Designing a helical minibinder against AdhR

The site on AdhR, a bacterial HTH-type transcriptional regulator, is a mostly helical surface where oily residues such as Met53, Phe70, Phe88 and Met99 lie close to charged ones such as Asp78, Arg84 and Asp89. A binder has to cover the hydrocarbon without leaving polar groups stranded away from water. All structures and binding effects here are computed estimates that would need confirming by experiment.

Target sequence: MSKSYSIGEVATMTKLSIPTIRYYDKEGLIPELKKDASGARCFDDQNLGALEMIECLKTAGMSIKDIKTFMQWNLEGDTTLKKRRDFFDQLHVTVLAQMAAYNEPR

Starting binder: MSKEEILKEIKEDYKELKEILKEVMKLNKESGEDKKLADLLMVIDIFAYDIEKFINIEDDKEILKKTDKRIKELIKFLKKMKKKLESQ

In silico complex, binder last:
Amino acid sequence: MSKSYSIGEVATMTKLSIPTIRYYDKEGLIPELKKDASGARCFDDQNLGALEMIECLKTAGMSIKDIKTFMQWNLEGDTTLKKRRDFFDQLHVTVLAQMAAYNEPR
Amino acid sequence: MSKEEILKEIKEDYKELKEILKEVMKLNKESGEDKKLADLLMVIDIFAYDIEKFINIEDDKEILKKTDKRIKELIKFLKKMKKKLESQ
């Protein structure tokens, strides 16, 4: 059975707008995104995971440029572990600050 | 502390991080899932996954100690989050 999804199905599943998904693709953030014979984007489960990762990294305050770098490192796997660790070390202050703000009473 | 003692502490703290993260993720989903919180929890989950592999290849004791400090800070914060979600 195919694990392929259309951009419309992905938008429904992720609650992202189609323009947002197209923007992420244009910026090169979605690794290995394929197209079918008609040229339509063909998402698999790995692409869905990438979209979720892009969204959470944006929430953590990463720039589009840094997200692109991280997604490429993540695709490369264990050979980039130290690079990703150094990257998270830079992010930890922002993540803790955002979580602290979330816990503040209104 | 020897490298071996540092690694043992990291592995213990890492296991605690995974446990509390799973609990908070479940509580967030059960309480009507706040999207911003879900996103932040996923970033922590990504860190946890990489930490498990990273500690097997890192030899620098100061880097390992810093990693453990980050794990402990996340655990402390997640425990506060758990209490908040349980009280709501």

The 88-residue binder meets the target mainly through its second and third helices. Each trial edits the current lead, initially this starting design, and is compared with it.

Trial 1. With proline in place of Ile46, tyrosine in place of Arg70 and arginine in place of Lys80, predicted affinity turns out far lower. No reliable pose emerges. In the current lead, Ile46 on helix 2 rests against target Met53, Phe70 and Phe88, while on helix 3 Arg70 pairs with target Asp89 and Lys80 is peripheral. Proline could disrupt the helix and tyrosine cannot form that salt bridge, but their effects are not separable.

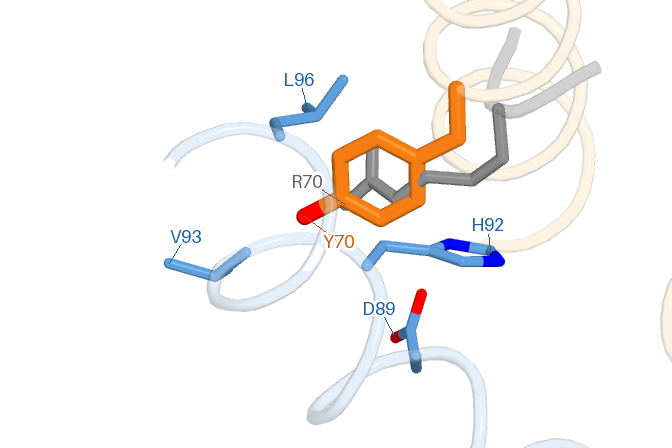
Tyrosine in place of binder Arg70 near target Asp89 and His92, with the old side chain gray, the new one orange and target residues blue. The close-ups each come from a single predicted structure, whose polar contacts are dashed; the text follows the consensus of the predictions, so the two can differ.

Trial 2. The variant with serine in place of Asp39, tyrosine in place of Ile46 and leucine in place of Glu58 shows a large computed loss in affinity. Again the model cannot place the binder with confidence. Tyrosine may be too bulky for the hydrophobic patch around position 46, though the helix 2 hydrogen bond from Asp39 to target Thr59 is also at stake. Loop residue Glu58 only grazes the target.

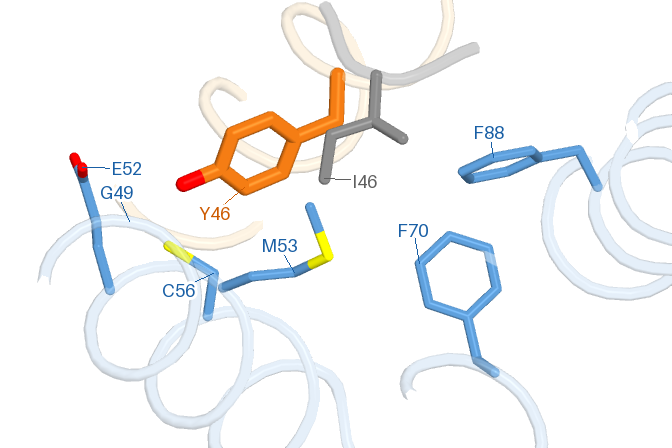
Tyrosine in place of binder Ile46, near target Met53, Phe70 and Phe88.

Trial 3. With methionine in place of Ile46 and histidine in place of Arg70, modelled engagement of the target intensifies. Met46 keeps target Met53 and Phe70 and trades Phe88 for Leu57, plausibly helped by its longer, flexible chain. His70 stays against target His92 and replaces the salt bridge to Asp89 with a hydrogen bond and packing. Either edit could be responsible, and both are carried forward.

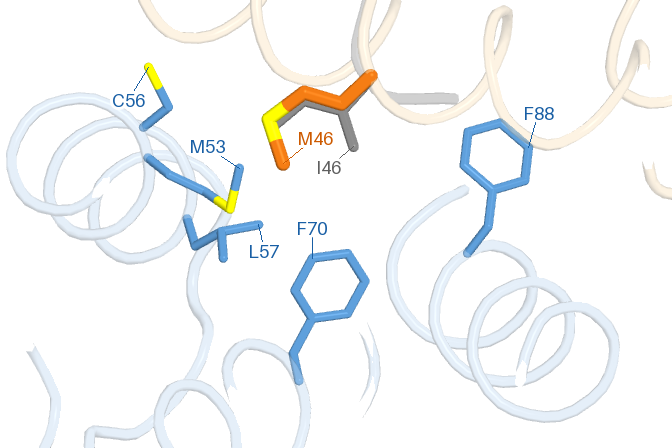
Methionine in place of binder Ile46, among target Met53, Leu57, Phe70 and Phe88.

Trial 4. Carrying histidine in place of Asp39, the complex is predicted to be about as stable as the current lead. Histidine keeps the hydrogen bond to target Thr59 and the contact with Cys56, and also reaches Glu55. A negative charge therefore seems unnecessary here. Asp39 stays.

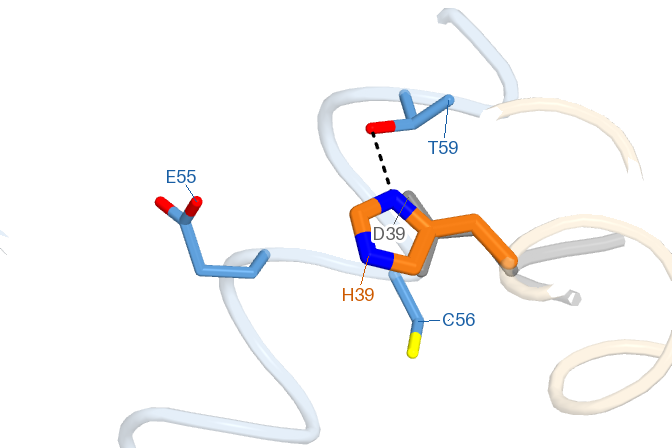
Histidine in place of binder Asp39, beside target Glu55, Cys56 and Thr59.

Trial 5. Predicted affinity with serine in place of Asp34 is essentially unchanged. Both residues lie against target Tyr102 from a binder loop, and serine adds a hydrogen bond to it. A bond at this edge may offer little over one to water. The edit is not kept.

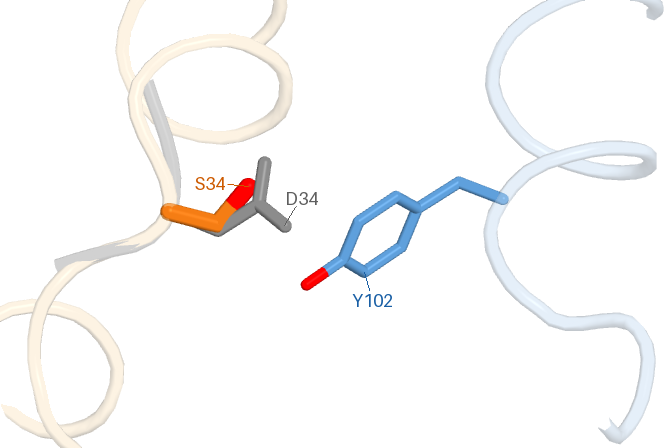
Serine in place of binder Asp34, next to target Tyr102.

Trial 6. Lysine in place of Asp50, together with glutamine in place of Phe77, gives a computed loss in affinity. Helix 2 gives up the salt bridge from Asp50 to target Arg84, and Lys50 turns toward target Trp73 and Asn74, perhaps repelled by the arginine. Binder Lys53 also loses its bridge to target Asp78. On helix 3, Gln77 gives up target Leu96 but hydrogen-bonds to Asn103. The broken ion pairs are a plausible cause, and neither edit is kept.

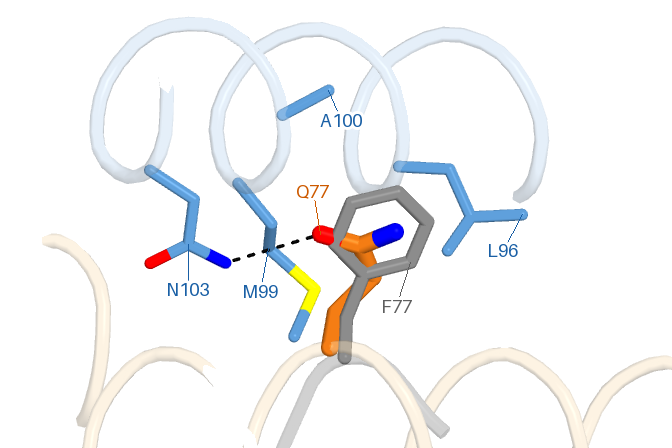
Glutamine in place of binder Phe77, near target Leu96, Met99, Ala100 and Asn103.

Trial 7. With methionine in place of Phe47 and phenylalanine in place of Glu73, modelled engagement wanes sharply. Met47 on helix 2 still meets target Phe88 and adds His92. Phe73 on helix 3 keeps target Leu96 but lacks the glutamate's hydrogen bond to His92. Losing that bond or the ring at 47 may matter, although the contacts hardly explain so large a drop.

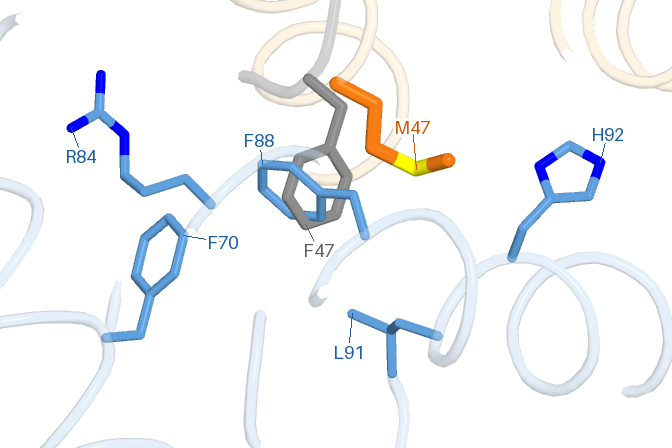
Methionine in place of binder Phe47, near target Phe88 and His92.

Trial 8. Carrying glycine in place of Met46, glycine in place of Lys53 and alanine in place of Leu74, the complex appears far less stable in the model. No dependable pose is found. The edits remove side chains that cover the target's Met53 patch, pair with its Asp78 and lean on its His92, respectively. The glycines probably also weaken helix 2.

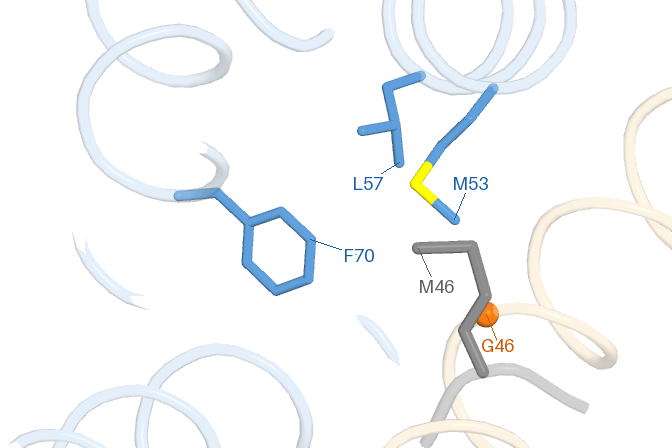
Glycine in place of binder Met46, opposite target Met53, Leu57 and Phe70.

Trial 9. Predicted affinity following methionine in place of Ile57 and phenylalanine in place of Ile63 turns out lower. On helix 2, Ile57 contacts target Leu81 and Lys82, whereas methionine holds only Leu81. Phe63 on helix 3 settles against target Arg85, which isoleucine scarcely reaches. That added contact may not repay the lost one, or the ring may crowd the binder's own fold.

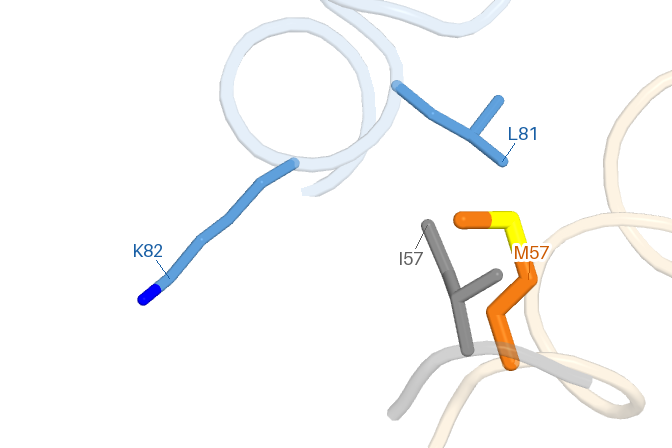
Methionine in place of binder Ile57, by target Leu81 and Lys82.

Trial 10. The variant with glutamine in place of Asp50 and phenylalanine in place of Leu74 registers a computed loss in affinity. Gln50 moves from target Leu81 toward Phe70 and Phe88, keeping only a hydrogen bond to Arg84, and binder Lys53 again parts from target Asp78. Phe74 adds target Met99 to its His92 contact. As in trial 6, the drop accompanies broken salt bridges, which suggests that Asp50's charge matters.

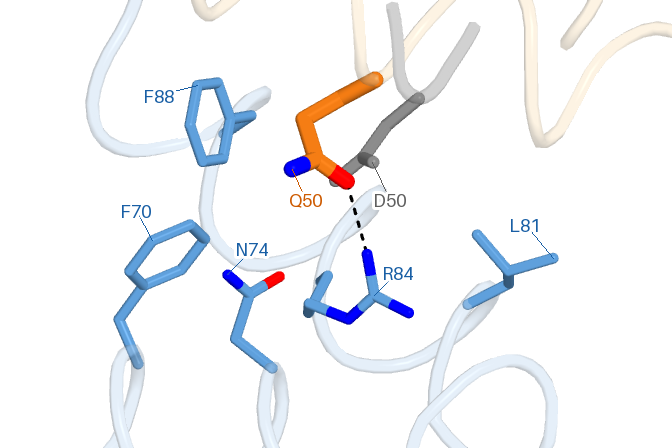
Glutamine in place of binder Asp50, near target Phe70, Leu81, Arg84 and Phe88.

Trial 11. With threonine in place of Lys36, tyrosine in place of Phe47 and tyrosine in place of Leu74, modelled engagement strengthens. Position 36 on helix 2 remains marginal, and Tyr47 meets target Phe88 as phenylalanine does. Tyr74 changes most, hydrogen-bonding to target His92 and extending over Val95 and Leu96. A ring with a polar tip suits this mixed surface, making Tyr74 the likeliest contributor, though it is not tested alone. All three edits join the current lead.

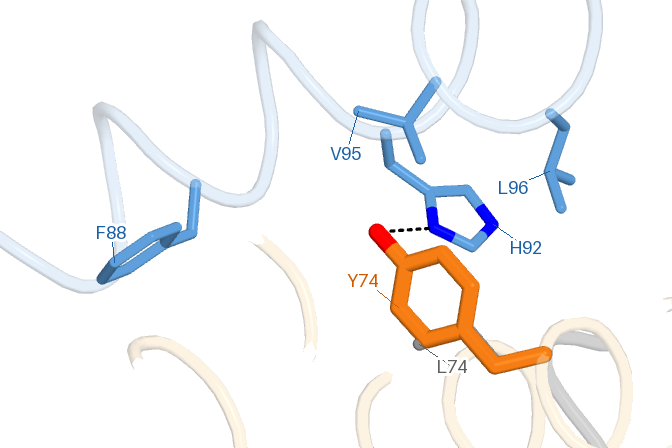
Tyrosine in place of binder Leu74, against target His92, Val95 and Leu96.

Trial 12. Carrying leucine in place of Glu73 and tryptophan in place of Tyr74, the complex is predicted to be less stable. Trp74 retains a hydrogen bond to target His92 but loses Val95. Leu73, like the phenylalanine in trial 7, touches target Leu96 and cannot bond to His92. Either loss could account for the decline.

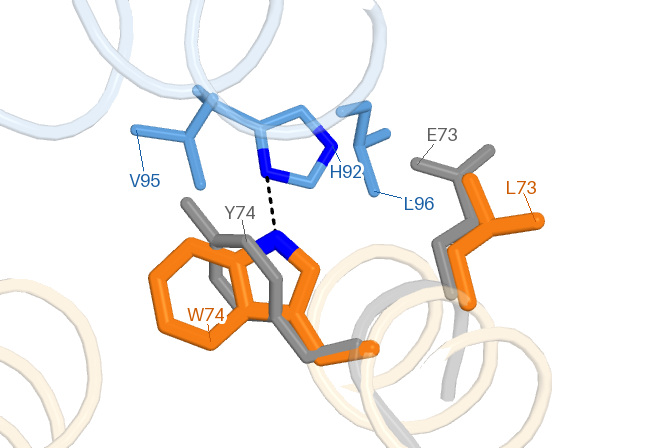
Tryptophan in place of binder Tyr74 and leucine in place of Glu73, near target His92, Val95 and Leu96.

Trial 13. Predicted affinity with tyrosine in place of Phe54 stays about the same. Either ring on helix 2 lies against target Lys82 and Arg85, and the hydroxyl adds a hydrogen bond to Arg85. The shared packing is probably what counts. Phe54 remains.

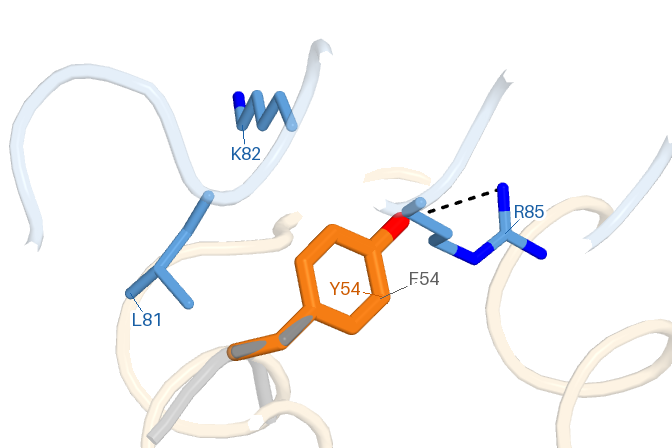
Tyrosine in place of binder Phe54, alongside target Lys82 and Arg85.

Trial 14. Glutamate in place of Lys84 brings no appreciable change in computed affinity. Lysine, late in helix 3, hydrogen-bonds to the backbone of target Tyr102, which glutamate only brushes. That bond seems dispensable, though a new contact between binder Thr36 and target Tyr102 may compensate. The current lead stands.

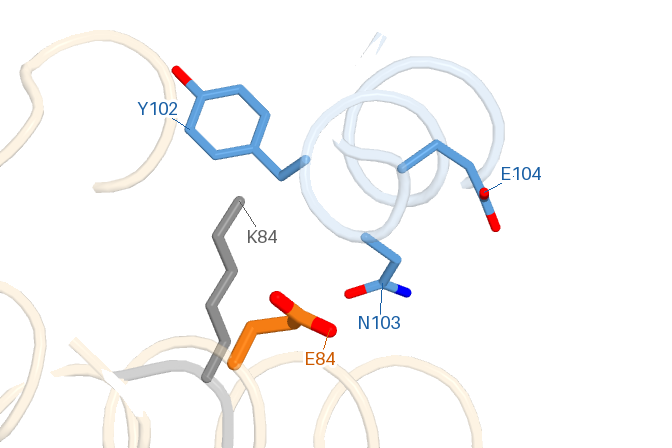
Glutamate in place of binder Lys84, near target Tyr102 and Asn103.

Trial 15. With leucine in place of Asp39, modelled engagement weakens. Leucine touches target Glu55, Cys56 and Thr59, as histidine does in trial 4, but cannot hydrogen-bond to Thr59. Binder Val43 also loses target Phe88. Since aspartate and histidine both make the Thr59 bond, its absence is the likely cost, and Asp39 stays.

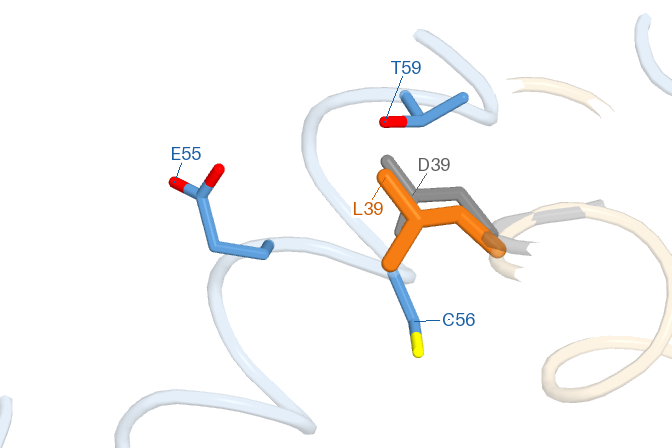
Leucine in place of binder Asp39, beside target Glu55, Cys56 and Thr59.

Trial 16. Carrying glutamine in place of Phe77, the complex is predicted to be more stable than the current lead. Gln77 gives up target Leu96, keeps Met99 and Ala100, and hydrogen-bonds to Asn103 through both side chain and backbone. Binder Tyr74 now reaches target Met99, and Lys80 meets target Asn103. An amide seems to suit this polar border better than a phenyl ring. This points to Lys50 as the liability in trial 6, although the surrounding design differs. The edit is kept.

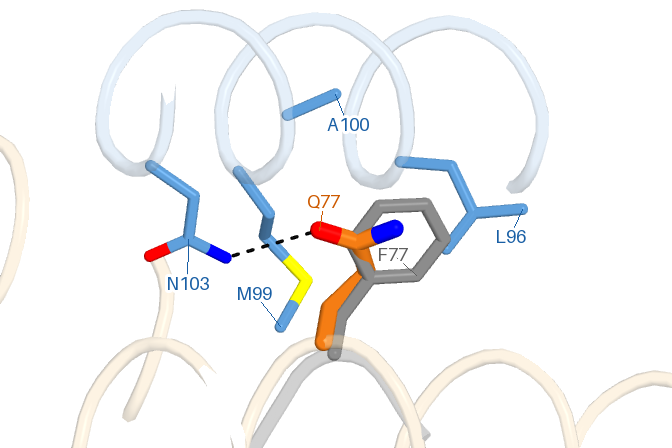
Glutamine in place of binder Phe77, with target Leu96, Met99, Ala100 and Asn103.

The best design overall comes from trial 16 and carries Thr36, Met46, Tyr47, His70, Tyr74 and Gln77. Its interface is modelled with confidence, and its predicted binding is far stronger than that of the starting design.

Final binder: MSKEEILKEIKEDYKELKEILKEVMKLNKESGEDKTLADLLMVIDMYAYDIEKFINIEDDKEILKKTDKHIKEYIKQLKKMKKKLESQ

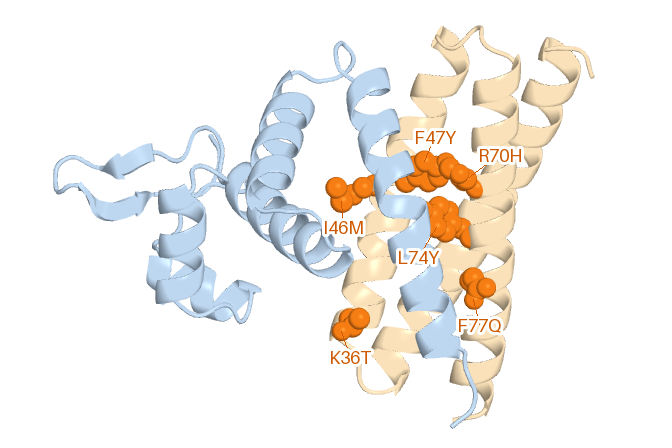
The whole final complex, with the target pale blue, the binder pale orange and side chains that differ from the start as orange spheres.

On helix 2, the predictions favor a flexible hydrophobic residue at 46 for the target's Met53, Leu57 and Phe70 patch, aromatic rings at 47 and 54, and isoleucine at 57. They also favor a hydrogen-bonding residue at 39 for target Thr59, and Asp50 and Lys53 opposite target Arg84 and Asp78. On helix 3, they favor side chains that both pack and hydrogen-bond: His70 for target Asp89, Glu73 and Tyr74 for target His92, and Gln77 for target Asn103. Binder positions 34 and 84 tolerate the edits tried.

The predictions argue against purely hydrophobic side chains at 39 or 73, removing the charge at 50, and proline, glycine or tyrosine at 46. Among these preferences, only those at 39 and 77 rest on single edits that change the outcome, so the others are less certain.